The target is an HD domain-containing protein from Candidatus Woesebacteria.

Target sequence: MKISDVYQKLSVPPNLQEHMLKVCGVVTFIEGYWIGGEEIDWNFIKKAALLHDVGNIVRFDFDNHPEFLRDEQSRVGYWRDVQKQMVEKYSKDDHAATKKILQEVGVDEKLIEIIWEMRFGKSVATRDSNNWPLKIILYADLRTLPLGIGTLEERLHDVRQRLSKYSTRADFKDLVNACRDIEKQIQQKVNIPLEQISDETLEIDSQVSLETEI

Starting minibinder sequence: QEYSPVMQKVLAKDLDNITPQEQEDLEAFLKGYRGEGITSDKQVLRGLRDFNKRLKEKRKAARQ

Predicted structure:
């Protein structure tokens, strides 16, 4: 089963497909400029990037952020119905929905585990770990905002403004600082400024990514 | 010829996993690009990615 088959089977909206392709593009960029000595399974991280949000439609806020659908805004009624079906079948929680989908399609348990762990709320543990695949995928996801590539600081501002479940936590500042530390940790391994990651510099090969076997 | 903005940022980076020889090779690579008048950020990025691929190949060969 290919990534494209998963996206079709689960009715993954085009904007979520584009997000996951961009996260994979950020991982691919980091790979190309990585000069650290760590042995990293880059294809594993890229596959995680392409699957990490497959259930995210269950938490879409069609009322407050219809623009995140981009060209699909004219079909919001259809996507509301897809959301309802996915919530009923899997979960109203996006992490739980994604996990159940990945189990159903039969992806490797190590992929399910890294996708479960790549959360802003686990940033302190991720910073303090030696888990470079997890640091890389979390960072790549943080750099990929709903409407395109942004800086880490733009993402952290967005989290503070839009994600009250995190911004109201007593440890929110520690989570923010952990993300900044993760960026510094990655920058020490990459021989180009991470600021060079942008919509203009990414080279996304959608066909190669969509043809990847799960 | 002047270094492009992206080349200047690459040269300013202090990397903790690069050997003195690898640093010398990087500087020689960028001097060659400057000597050819290459100023496009995309050309520099692609060239550096290819340079990094060769660097990793050399590291792998040295481990045998």
């Amino acid at each position: 089963m290919k990534i494209s088959d998963v996206y079709q089977k689960l009715s993954v909206p085009p904007n979520l497909q584009e997000h996951m392709l961009k996260v994979c593009g950020v991982v691919t960029f980091i790979e190309g400029y990585w000069i650290g000595g760590e042995e990293i399974d880059w294809n594993f991280i890229k596959k995680a990037a392409l699957l990490h949000d497959v259930g995210n439609i269950v938490r879409f806020d069609f009322d407050n952020h219809p623009e995140f659908l981009r060209d699909e805004q004219s079909r919001v009624g259809y996507w509301r119905d897809v959301q309802k079906q996915m919530v009923e079948k899997y979960s109203k929680d996006d992490h739980a929905a994604t996990k159940k989908i990945l189990q159903e399609v039969g992806v490797d348990e190590k992929l399910i585990e890294i996708i479960w762990e790549m959360r802003f709320g686990k940033s302190v543990a991720t910073r303090d770990s030696n888990n470079w695949p997890l640091k890389i995928i979390l960072y790549a996801d943080l750099r990929t905002l709903p409407l395109g590539i942004g800086t880490l600081e733009e993402r952290l501002h967005d989290v503070r403004q839009r994600l009250s479940k995190y911004s109201t936590r007593a440890d929110f500042k520690d989570l923010v600082n952990a993300c900044r530390d993760i960026e510094k940790q990655i920058q020490q391994k990459v021989n180009i400024p991470l600021e060079q990651i942008s919509d203009e510099t990414l080279e996304i090969d959608s066909q190669v990514s969509l043809e990847t076997e799960i | 010829q002047e270094y492009s903005p992206v080349m200047q940022k690459v040269l300013a980076k202090d990397l903790d996993n690069i050997t003195p020889q690898e640093q010398e090779d990087l500087e020689a690579f960028l001097k060659g690009y400057r000597g050819e008048g290459i100023t496009s950020d995309k050309q520099v990025l692609r060239g550096l990615r290819d340079f990094n691929k060769r660097l990793k190949e050399k590291r792998k060969a040295a481990r045998q």

All structures and binding effects here are computed predictions, not laboratory measurements.

Round 1. Hypothetically, would changing the binder's Leu48 to Ile and Arg49 to Leu make binding worse or better?

Result: Far worse, by prediction. On helix 3, Leu48 rests against the target's Tyr33, Asn191 and Ile192, while Arg49 forms a salt bridge with target Glu203. The variant has no reliable placement, and neither replacement can be blamed alone.

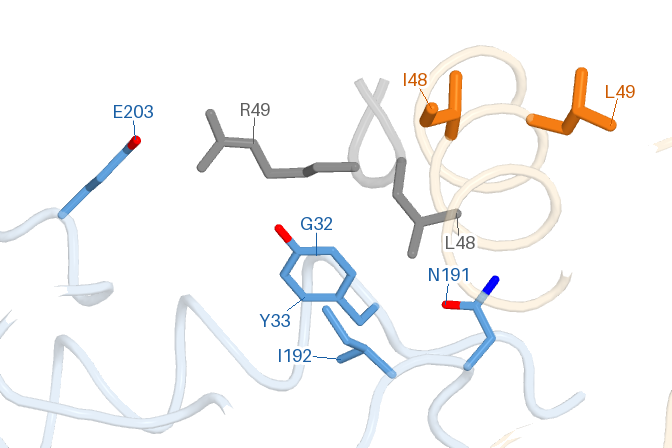
Leu48 to Ile and Arg49 to Leu on the earlier pose, old side chains gray and new orange, with target Tyr33, Ile192 and Glu203 blue. These views use one predicted model apiece and draw its polar contacts as dashes; the text counts only contacts that most of the models share.

Round 2. If we change the binder's Val6 to Leu, do we lose affinity?

Result: Yes, predicted affinity falls sharply. Val6, on helix 1, only grazes the target's Ile192 and Gln196, which does not explain why the pose becomes uncertain with leucine.

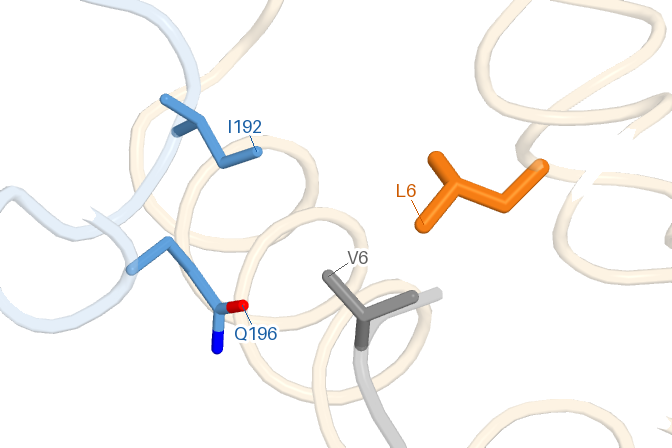
Val6 to Leu on the earlier pose, beside target Ile192 and Gln196.

Round 3. Could changing Lys13 to Asn and Leu15 to His cost the binder some grip?

Result: Yes, the modelled grip loosens greatly. In the binder's loop, Lys13 hydrogen-bonds to target Gln187, and Leu15 lies against target Ile35 and Asn191. Polar histidine may suit that spot poorly, but no dependable pose emerges.

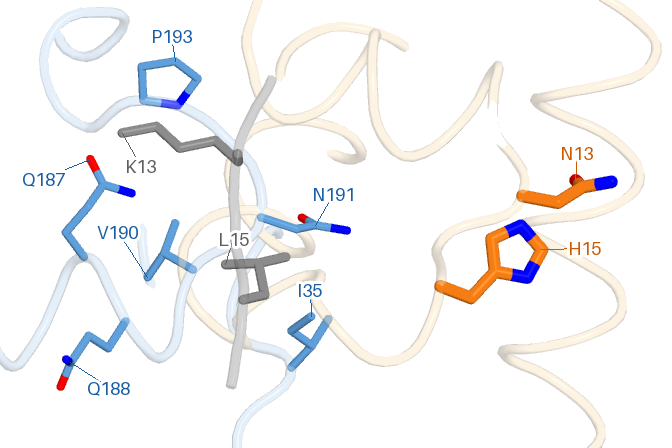
Lys13 to Asn and Leu15 to His on the earlier pose, near target Ile35, Gln187 and Asn191.

Round 4. Is changing the binder's Leu15 to Phe, Leu48 to Met and Asn52 to Lys expected to increase affinity?

Result: No; a large decrease is expected. Asn52, on helix 3, hydrogen-bonds to the target's Gly32 backbone and Asn191, which both leucines also touch. Larger side chains may crowd this area, though the variant cannot be placed reliably.

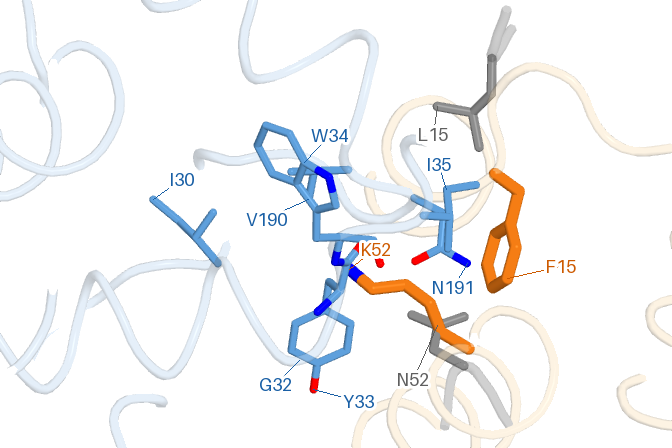
Asn52 to Lys and Leu15 to Phe on the earlier pose, near target Gly32, Ile35 and Asn191.

Round 5. Would changing the binder's Leu15 to Glu, Asn52 to Arg and Arg59 to Lys make binding worse or better?

Result: Predicted binding is far worse, with no trustworthy pose. All three original residues contact the target's Ile35, Arg59 by a hydrogen bond to its backbone. New charges beside this nonpolar residue may be unfavorable.

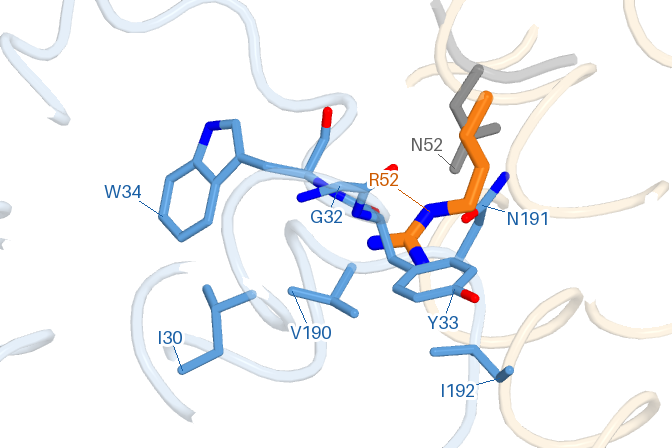
Asn52 to Arg on the earlier pose, near target Gly32 and Asn191.

Round 6. If we change the binder's Asn17 to Asp and Arg59 to Ala, do we lose affinity?

Result: Yes, computed affinity drops steeply, and the pose is uncertain. Loop residue Asn17 leans on target Gly36, where aspartate would add a charge, and alanine cannot reproduce Arg59's bond to target Ile35. Either could matter.

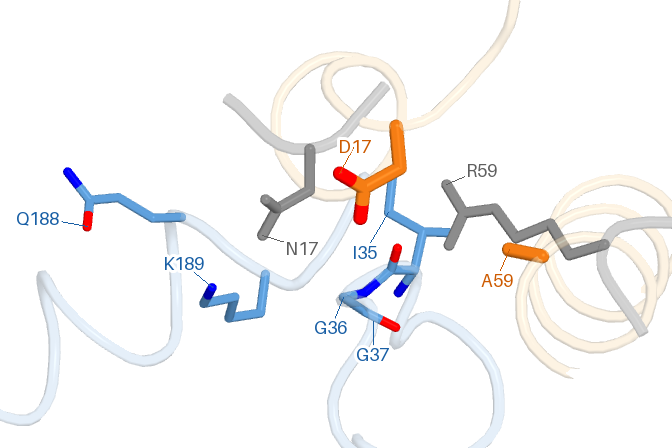
Asn17 to Asp and Arg59 to Ala on the earlier pose, near target Ile35 and Gly36.

Round 7. Could changing Asn17 to Gln cost the binder some grip?

Result: Yes, the predicted grip loosens. Glutamine trades contact with target Gly36 for hydrogen bonds to Glu38 and the Gly37 backbone. Binder Arg59 gains a bond to the Gly36 backbone, while Lys13 loses its bond to target Gln187. Extra hydrogen bonds apparently need not help, and the starting design remains the current lead.

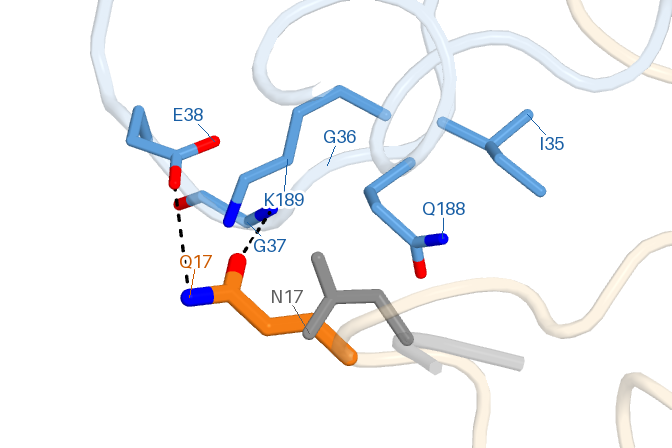
Asn17 to Gln, with target Gly36, Gly37 and Glu38.

Round 8. Is changing the binder's Lys13 to Ser, Ser40 to Asp and Val44 to Ile expected to increase affinity?

Result: Yes, an increase is expected, and all three replacements carry forward. Ser13 gives up lysine's contacts with target Gln187 and Pro193. Positions 40, in a loop, and 44, on helix 3, make no lasting target contact before or after. The contacts leave this gain unexplained.

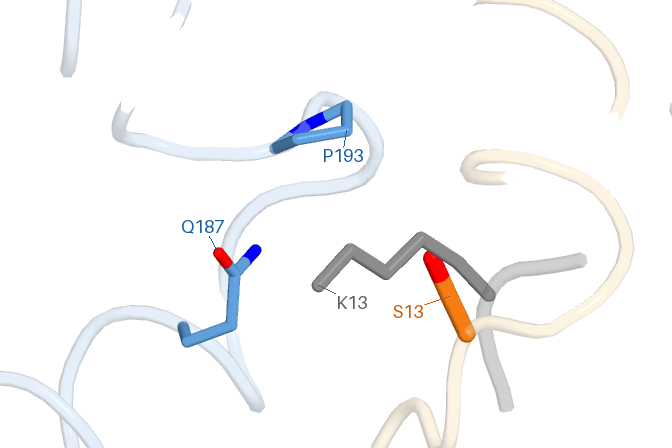
Lys13 to Ser, with target Gln187 and Pro193.

Round 9. Hypothetically, would changing the binder's Lys9 to Ala make binding worse or better?

Result: Better, by prediction, so Ala9 joins the current lead. This helix 1 position keeps its contact with target Pro193 but loses a salt bridge to Glu195. A small nonpolar group may suit the proline ring, and exposed salt bridges often contribute little.

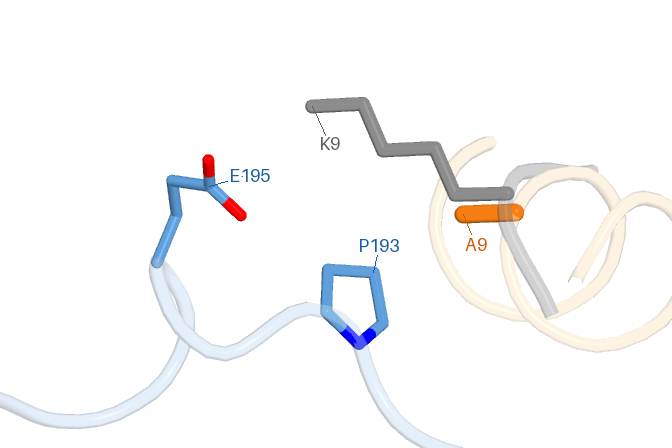
Lys9 to Ala, with target Pro193 and Glu195.

Round 10. If we change the binder's Val10 to Ser and Leu15 to Asn, do we lose affinity?

Result: Yes, modelled affinity falls. Val10 brushes the target's Asn191 and Ile192, and Leu15 meets Ile35 and Asn191. Ser10 and Asn15 hydrogen-bond to the target backbone at Asn191 and Gln188, respectively, but binder Asp16 loses its salt bridge to target Lys189. The new bonds may not repay the lost packing and charge pairing.

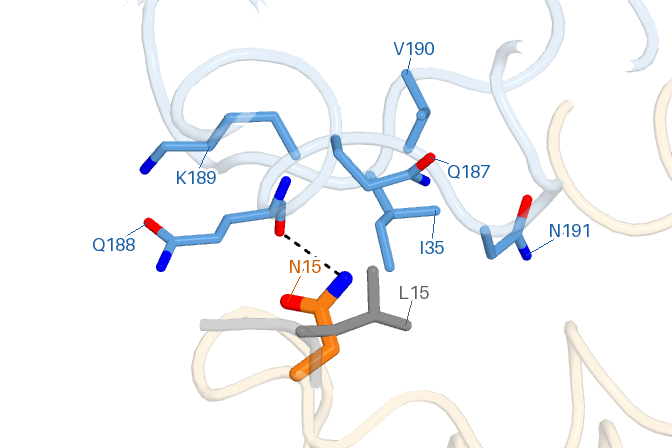
Leu15 to Asn, with target Ile35, Gln188 and Asn191.

Round 11. Could changing Val6 to Leu and Arg63 to Lys cost the binder some grip?

Result: No, the predicted grip tightens, and both replacements are kept. Where Val6 skims target Gln196, Leu6 settles against it and Pro193. On helix 3, Lys63 gains only faint contact with target Glu39. Leucine's packing plausibly helps, but it fares badly in round 2, so any benefit seems to depend on other replacements.

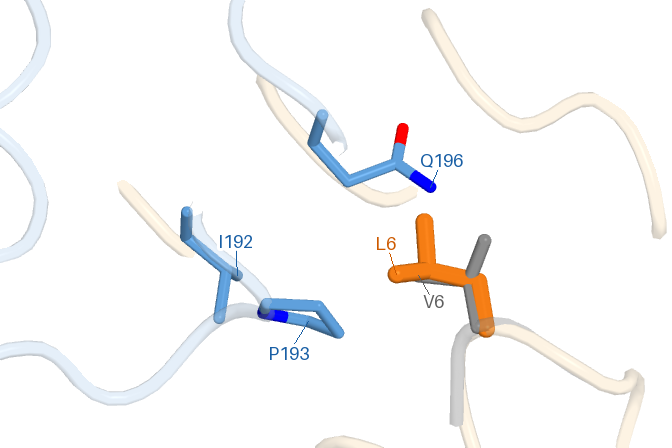
Val6 to Leu, with target Pro193 and Gln196.

Round 12. Is changing the binder's Leu45 to Thr and Arg49 to Lys expected to increase affinity?

Result: No; a decrease is expected. Leu45, on helix 3, presses against the target's Tyr33, Ile192, Gln196 and Thr201. Threonine retains only the Ile192 contact and the backbone hydrogen bond to Tyr33. Lys49 preserves arginine's contacts, making lost packing the likelier cause.

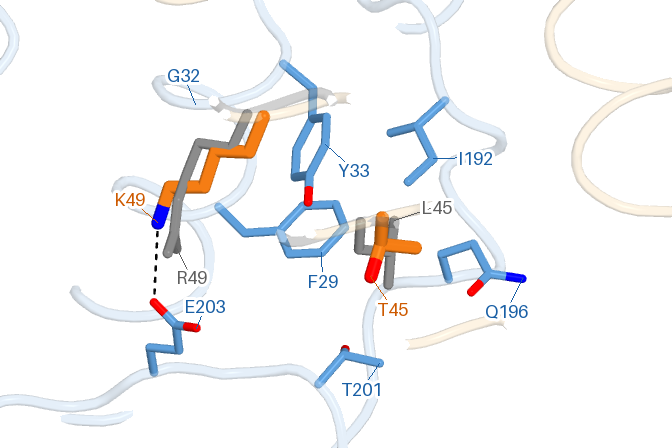
Leu45 to Thr and Arg49 to Lys, with target Tyr33, Ile192 and Glu203.

Round 13. Would changing the binder's Leu6 to Ile and Lys63 to Tyr make binding worse or better?

Result: Worse, as modelled. Ile6 still meets target Gln196 but misses Pro193, and Tyr63 loses the faint contact with target Glu39. Binder Leu15 and Leu45 also shed some packing. Isoleucine, branching nearer the backbone, may fit less well.

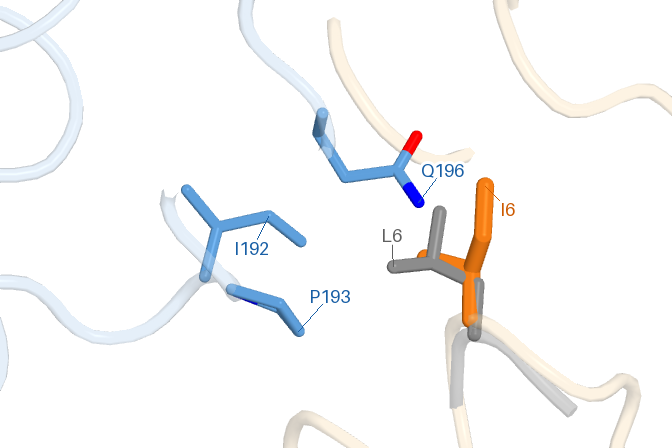
Leu6 to Ile, with target Pro193 and Gln196.

Round 14. If we change the binder's Asn17 to Tyr and Leu48 to Ile, do we lose affinity?

Result: No, predicted affinity is about the same, and the current lead stands. Tyr17 lies along target Gly36 and Gly37 but loses asparagine's bond to the Ile35 backbone. Ile48 keeps target Tyr33 and Ile192 while releasing Asn191. This tolerance hints that replacing Arg49 is the costlier change in round 1, although the surrounding sequence differs.

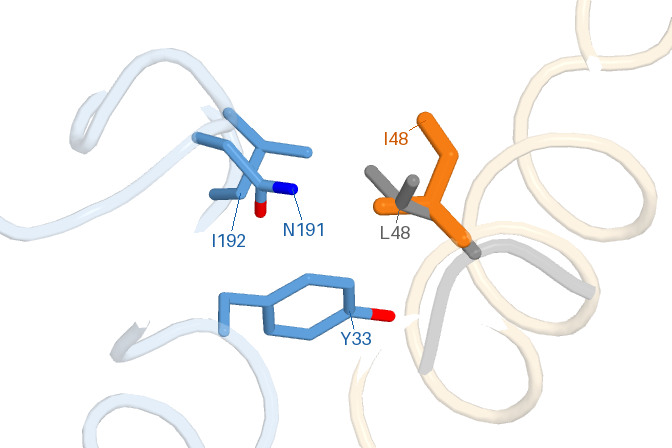
Leu48 to Ile, with target Tyr33, Asn191 and Ile192.

Round 15. Could changing Leu15 to Ile, Asp16 to Tyr and Lys42 to Arg cost the binder some grip?

Result: Yes, the computed grip loosens. In the loop, Ile15 exchanges target Val190 for Gln188, and uncharged Tyr16 loses the salt bridge to target Lys189. On helix 3, Arg42 lacks lysine's bond to the target's Glu200 backbone. Binder Asn17 also loses its contacts, so several causes are possible.

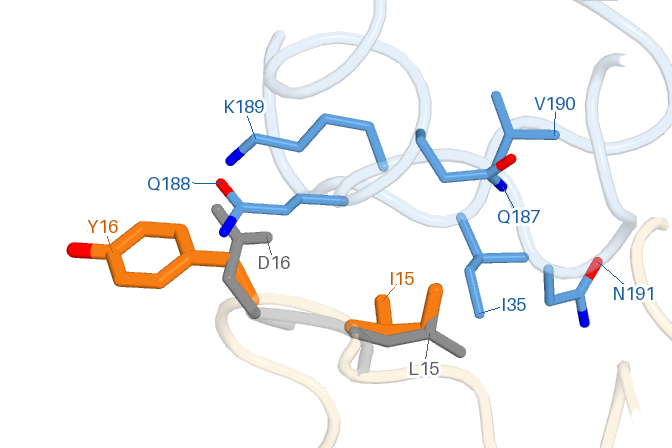
Leu15 to Ile and Asp16 to Tyr, with target Gln188, Lys189 and Val190.

Round 16. Is changing the binder's Leu6 to Phe, Ala9 to Leu and Asp16 to Ser expected to increase affinity?

Result: No; a large decrease is expected. Phe6 adds contact with target Ile192 as binder Val10 loses it, and Leu9 still meets target Pro193. Ser16 loses both the backbone bond to target Gln188 and the salt bridge to Lys189. Added bulk on helix 1, a loosened loop or both may be responsible.

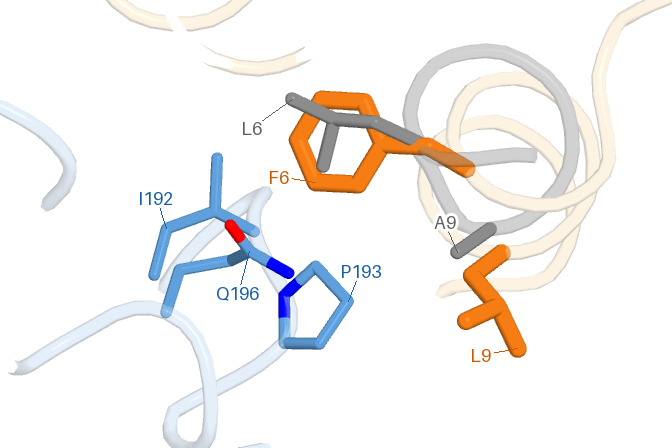
Leu6 to Phe and Ala9 to Leu, with target Ile192, Pro193 and Gln196.

The best design comes from round 11 and is predicted to bind far better than the start, with a confidently modelled interface. It carries Val6 to Leu, Lys9 to Ala, Lys13 to Ser, Ser40 to Asp, Val44 to Ile and Arg63 to Lys.

Final sequence: QEYSPLMQAVLASDLDNITPQEQEDLEAFLKGYRGEGITDDKQILRGLRDFNKRLKEKRKAAKQ

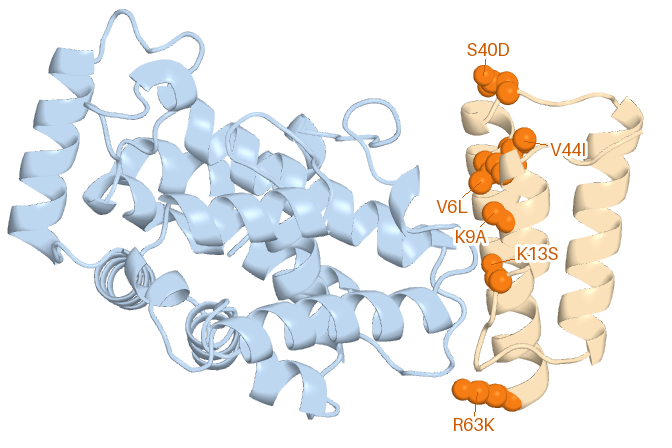
The final complex, target pale blue and binder pale orange, with side chains that differ from the start as orange spheres.

The predictions favor nonpolar packing at the center: binder Leu45 and Leu48 against target Tyr33 and Ile192, Leu15 against target Ile35, and, in the final sequence, Leu6, small Ala9 and Val10 around target Ile192 and Pro193.

Around this, they favor complementary charges, pairing binder Asp16 with target Lys189 and binder Arg49 with target Glu203. The binder's Asn17, Lys42, Asn52, Lys56 and Arg59 supply hydrogen bonds to the target backbone.

They disfavor glutamine at binder position 17. Judging from combined replacements only, they also disfavor polar residues at 10, 15 and 45, long positive side chains at 52, extra bulk at 6 and 9, and removing the charge at 16 or 49.